# Tuning a nanobody against a Pleionea thioredoxin

The target is a thiol-disulfide isomerase/thioredoxin from Pleionea, possibly one domain of the full protein, and the binder is a nanobody. All structures and binding outcomes here are computed predictions, so experiments might show something different.

Target sequence: MCLIFFAFLSIQGCDRTVDDSQFYLLNGEQKRLSDYSDGWLLINFWAEWCKPCLEEVPELNEVYHAEAELGASLLAFSYDPVDNEQLAAAKDKFNIQYPIVATDPSPVVPFKRPAKLPAMLFISPQGEVFGPLYGKQDIHTIRKAIKQIKQTE

Starting nanobody: QVQLQESGGGSVQAGGSLRLSCVASGSTFGIEATDWYRQAPGKQRELVAGITSGGRTFYGDFVKGRFTISRDNAKNTVYLQMDSLKPEDTAVYYCAAWKQVNDDGSDQYWGHGTQVTVSS

Co-folded model of the target and the binder:
């Protein structure tokens, strides 16, 4: 809730969008972006053919295992519309330990495919979307990005 | 730098076929994937098909087996065979390629497009 600018103009600039998002994880759970509002949500765009995307997987597994410390949740979002069986096979093959968003049903989300890979979007607890940050990421670069975003709010 | 040139577009009656070509030139080593997109007037660009360097293919839902993507590495060319064409397939078709540009990431490069018109 933003009290400041407000008097007349008000609250609008701070946050409150109706959450029309809907997507499934590969494990079948249905989710919305607002389900992650207790912390930050990190959206990692990747593809199986993207060598730098695969090279960052060990570092992102470390991020996933440190979610509580970071105050963030990590989700992987396939750049290509490969089917869920192919995604599950790739998850196993490349040892991706963080959740992957299913492609069927197609996700309903307010963000678009990036023009570079890998790419990471940062969604604040208030639902604001920042980024993308391009290139390989690790726990250190993610902490810095969140800190920087908070300083510019 | 990668340059992409599409060809093979044109006009055809519904039910007909066209074969699009995308020729890559310049720094073509390290192309990771090549895709076809299309954009009709007033609509958003949408993925038609893609093929990876390893030969894996994928298709947009609307394709329903009517289109086939393939690659000829000797010619640095990716093809889109379009069969059973419908008026709804009328659009500008774009080739796009992904290439790793450094240790850290991959970039997408675009062609200029080729018009496909399907008349009823």
């Amino acid at each position: 809730m933003c009290l400041i600018f407000f008097a007349f103009l008000s609250i609008q600039g701070c946050d409150r969008t109706v959450d029309d998002s809907q997507f499934y994880l590969l494990n079948g759970e249905q989710k919305r972006l607002s389900d992650y509002s207790d912390g930050w949500l990190l959206i990692n765009f990747w593809a199986e053919w993207c060598k730098p995307c695969l090279e960052e997987v060990p570092e992102l597994n470390e991020v996933y295992h440190a979610e509580a410390e970071l105050g963030a949740s990590l989700l992987a979002f396939s750049y290509d519309p490969v089917d869920n069986e192919q995604l599950a096979a790739a998850k196993d093959k490349f040892n991706i330990q963080y959740p992957i968003v299913a492609t069927d049903p197609s996700p309903v989300v307010p963000f678009k495919r990036p023009a570079k890979l890998p790419a990471m979007l940062f969604i604040s607890p208030q639902g604001e979307v920042f980024g993308p940050l391009y290139g390989k990421q690790d726990i250190h670069t993610i902490r810095k990005a969140i800190k920087q975003i908070k300083q510019t709010e | 730098q990668v340059q992409l040139q599409e060809s093979g577009g044109g006009s055809v009656q519904a039910g007909g076929s066209l074969r699009l070509s995308c020729v890559a030139s310049g720094s073509t080593f390290g192309i990771e994937a090549t895709d076809w997109y299309r954009q009709a007037p007033g609509k958003q660009r949408e993925l038609v098909a893609g093929i990876t360097s390893g030969g894996r293919t994928f298709y947009g839902d609307f394709v329903k087996g009517r289109f086939t993507i393939s690659r000829d590495n000797a010619k640095n060319t990716v093809y889109l065979q379009m069969d059973s064409l419908k008026p709804e397939d009328t659009a500008v078709y774009y080739c796009a390629a992904w290439k790793q540009v450094n240790d850290d990431g991959s970039d997408q490069y675009w062609g200029h497009g080729t018009q496909v018109t399907v008349s009823s």

Numbering runs sequentially along each chain, without an antibody scheme. The starting design gathers E32 and A33 from CDR1, T52 from CDR2 and W98 from CDR3 around the target's W49. CDR3 also follows two target loops, hydrogen bonding to their backbone at A115, L117 and K136. The nanobody's F58 and framework residues Y37 and L47 meet the target loop spanning Y79 to P81. Each mutant is made from the best design so far, the incumbent, and compared with it.

Mutant 1. The predicted affinity conferred by Q100→Y trails the incumbent's by a wide margin. This CDR3 glutamine rests against P52 in a target helix. Tyrosine reaches target K51 as well, but the nanobody's D103 ends up near target E55. Repulsion between those acids may contribute to the loss, despite the added contact.

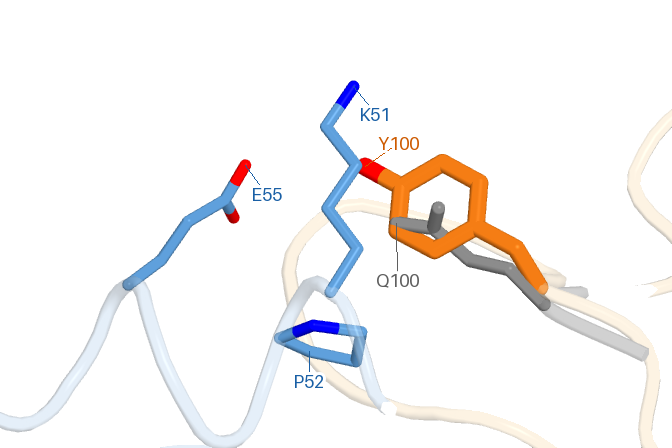
Q100→Y beside target K51, P52 and E55, with the old side chain in gray, the new one in orange and target residues in blue. These views use one predicted model apiece and draw its polar contacts as dashes; some don't hold up in repeat predictions, and the text doesn't count them.

Mutant 2. With W98→Y in place, predicted binding falls steeply. The CDR3 tryptophan spans target W49, Y79, A115, K116 and L117, while the tyrosine mutant cannot be placed reliably on the target. A smaller ring probably cannot bridge the same surface.

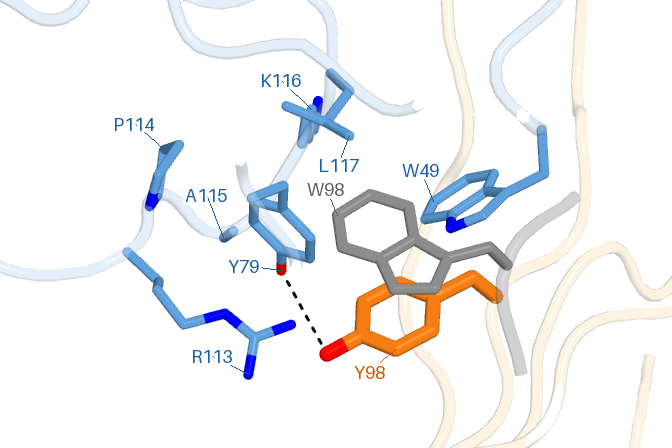
W98→Y among target W49, Y79 and the stretch from R113 to L117.

Mutant 3. Incorporating A33→K is expected to boost affinity. Alanine at this CDR1 position touches only target W49. Lysine keeps that contact and extends to target D80, forming a salt bridge. It seems well matched to the site, offering a hydrocarbon stem for the ring and a positive tip for the acid. This mutant becomes the incumbent.

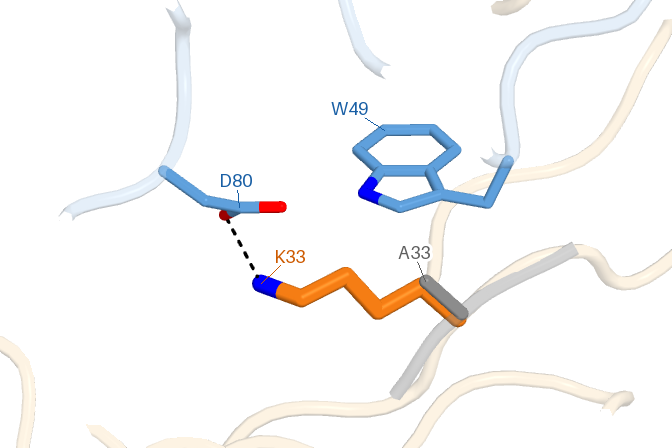
A33→K with target W49 and D80.

Mutant 4. The modelled interface after T52→Y is plausibly much less stable. Both threonine and tyrosine lie against target W49 from CDR2, so the contacts alone do not explain the drop. The larger ring may be hard to fit where several nanobody side chains already converge.

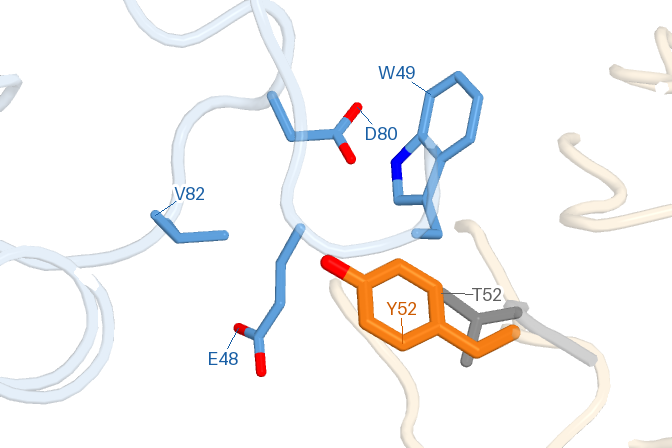
T52→Y near target E48, W49, D80 and V82.

Mutant 5. For E32→W, the computed call on binding is strongly unfavorable. The CDR1 glutamate leans on target W49 and hydrogen bonds to the backbone of target K51. With tryptophan, no dependable binding arrangement emerges. A likely reason is that it adds bulk while removing a carboxylate suited to accepting that bond.

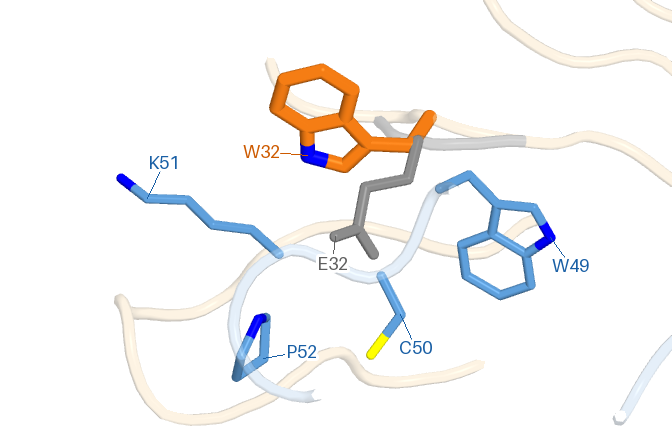
E32→W alongside target W49, C50, K51 and P52.

Mutant 6. The Q108→K mutant's predicted affinity for the target decreases. In the incumbent, this CDR3 glutamine pairs backbone to backbone with target A115. Lysine instead hydrogen bonds to target Y79. The exchange suggests that a side chain can matter through how it positions the main chain.

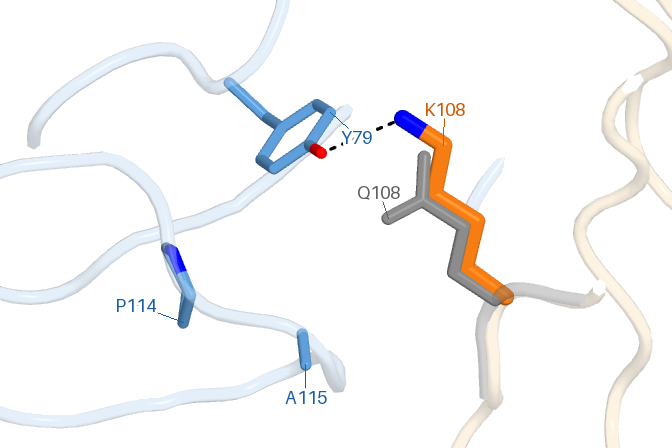
Q108→K with target Y79, P114 and A115.

Mutant 7. The predicted affinity conferred by F58→N exceeds the incumbent's. The CDR2 phenylalanine sits against target D80 and V82, whereas asparagine only grazes target D80 and P81. A salt bridge between nanobody R56 and target E48 also disappears. These losses do not account for the gain, though a small polar residue may be a better neighbor for the charged D80. The new incumbent carries A33→K/F58→N.

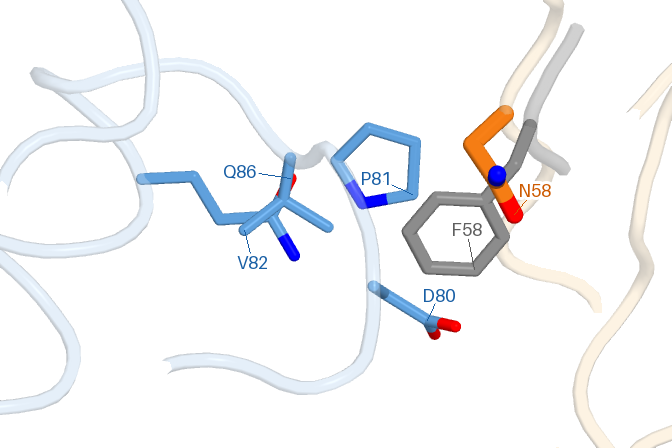
F58→N near target D80, P81, V82 and Q86.

Mutant 8. With W98→L in place, modelled binding falls sharply. Leucine still meets target W49 and Y79 but gives up tryptophan's reach to A115, K116 and L117. The nanobody also loses its E32 hydrogen bond to target K51, its D107 contact with target K116 and its Q108 backbone bond to target A115. Target R113 now meets nanobody L47 and forms a salt bridge with D35, but lies near the nanobody's positive K33. Shrinking this one side chain appears to unsettle much of the interface.

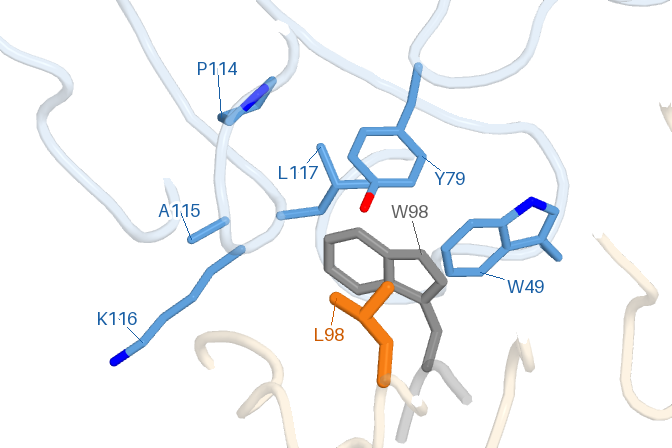
W98→L among target W49, Y79 and P114 through L117.

Mutant 9. Incorporating K33→I is predicted to reduce affinity greatly. Lysine contacts target W49 and pairs with target D80, while the isoleucine mutant's position on the target is uncertain. Neither isoleucine nor the original alanine can make that salt bridge, which supports a role for charge and reach. Isoleucine's branching may be a further handicap.

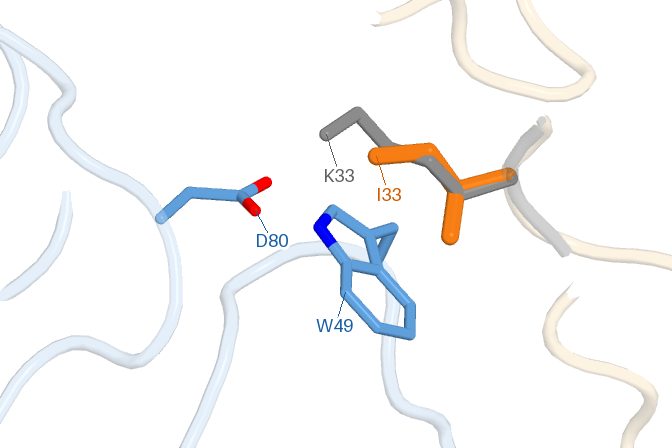
K33→I overlaid on the incumbent's pose, with target W49 and D80.

Mutant 10. The computed interface after S53→R is plausibly less stable. Neither residue at this CDR2 position holds a consistent contact with the target, and nanobody Y37 even gains a hydrogen bond to target Y79. The contacts leave this result unexplained.

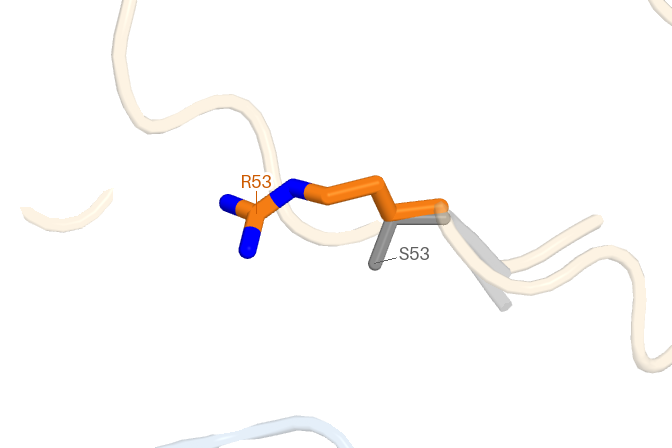
S53→R, with no target residue near enough to draw.

Mutant 11. For D103→Y, the predicted effect on binding is strongly unfavorable. The CDR3 aspartate uses its backbone to hydrogen bond with target K136, and the mutant yields no trustworthy complex. Tyrosine has the same backbone atoms, so the trouble may lie in its bulk or in an altered loop shape.

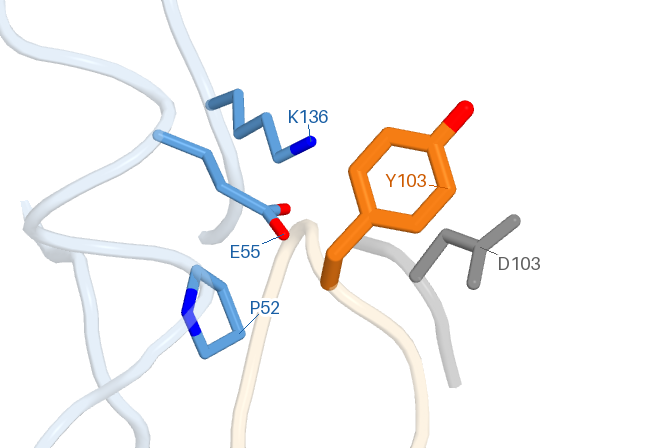
D103→Y overlaid on the incumbent's pose, with target P52, E55 and K136.

Mutant 12. Made this time on the incumbent carrying K33 and N58, W98→Y decreases predicted affinity by a large margin. Tyrosine touches target W49 and Y79 and hydrogen bonds to the latter, but loses target A115 through L117. As with leucine, target R113 picks up contacts, while the nanobody loses its E32 hydrogen bond and D107 packing. Nanobody Q100 also leaves target P52. An added hydrogen bond apparently cannot replace tryptophan's breadth.

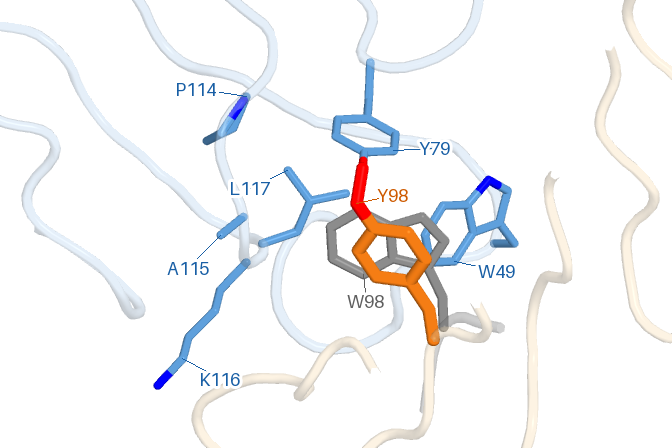
W98→Y with target W49, Y79 and P114 through L117.

Mutant 13. The expected affinity conferred by Q100→E trails the incumbent's. Glutamate keeps the glutamine's contacts with target K51 and P52 but puts a negative charge near target E55, and nanobody Q108 stops packing against target A115. As with Q100→Y, bringing an acid close to E55 is a plausible cost.

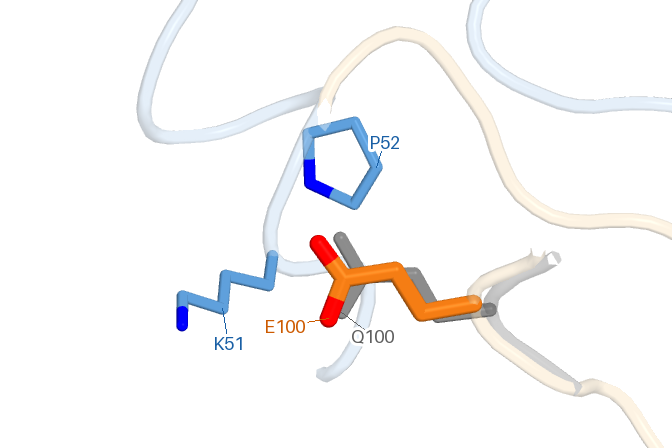
Q100→E beside target K51 and P52.

Mutant 14. With E32→Y in place, computed binding falls far below the incumbent's. Where glutamate engages target W49 and the K51 backbone, tyrosine leaves the nanobody without a well-defined placement. Tryptophan behaves similarly, suggesting that this spot suits a slim hydrogen bond acceptor better than a large ring.

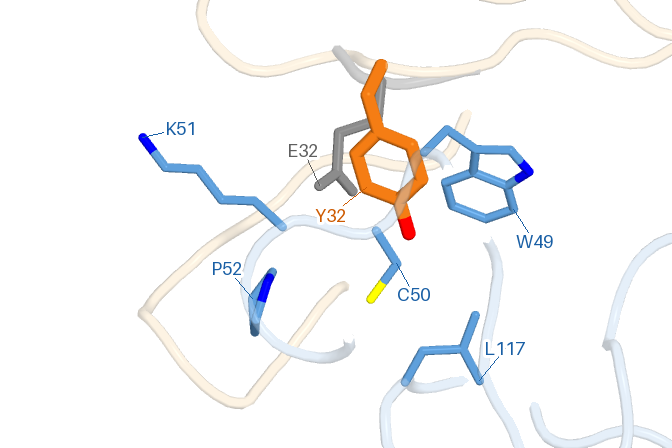
E32→Y overlaid on the incumbent's pose, with target W49 through P52 and L117.

Mutant 15. Incorporating D104→S is expected to leave affinity about the same. Serine gives up the CDR3 aspartate's packing against target G135 but still hydrogen bonds to the backbone of target K136, and adds a bond from its own main chain. The negative charge therefore seems dispensable. The incumbent stays, with D104.

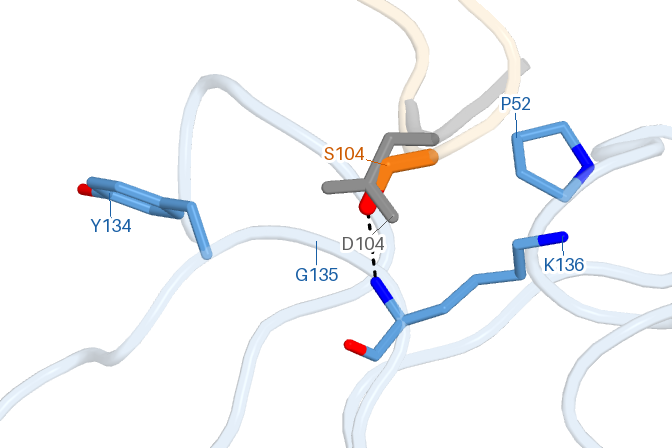
D104→S near target P52, Y134, G135 and K136.

The best design overall is A33→K/F58→N. It is predicted to bind far better than the starting nanobody, and its interface is modelled with confidence.

Final nanobody: QVQLQESGGGSVQAGGSLRLSCVASGSTFGIEKTDWYRQAPGKQRELVAGITSGGRTNYGDFVKGRFTISRDNAKNTVYLQMDSLKPEDTAVYYCAAWKQVNDDGSDQYWGHGTQVTVSS

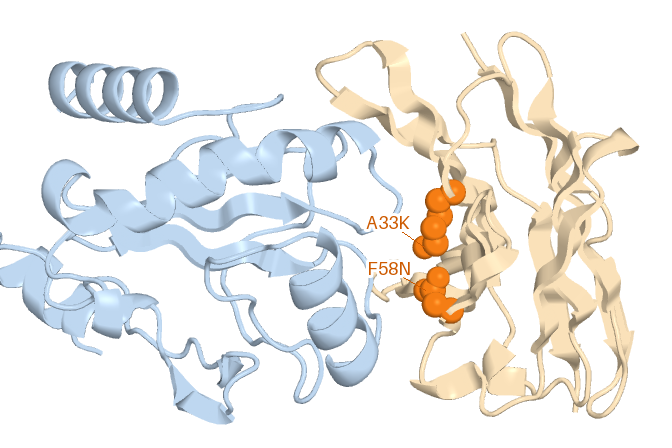
The final complex, with the target in pale blue, the nanobody in pale orange and the side chains changed by A33→K/F58→N as orange spheres.

For this target, the predictions favor a binder that surrounds the target's W49 and grips the backbone nearby. Tryptophan at nanobody position 98 links that ring to target Y79 and the A115 to L117 loop, a span that neither leucine nor tyrosine achieves. In CDR1, position 32 prefers glutamate for the target's K51 backbone, and position 33 prefers lysine for the target's D80. Elsewhere on the nanobody, the models favor a compact threonine at 52, asparagine over phenylalanine at 58, neutral glutamines at 100 and 108, and aspartate at 103, while 104 accepts aspartate or serine.

The predictions argue against large aromatics at nanobody positions 32, 52, 100 and 103, isoleucine at 33 and arginine at 53. They also discourage placing negative charge near target E55 or disturbing the backbone hydrogen bonds that CDR3 makes with the target.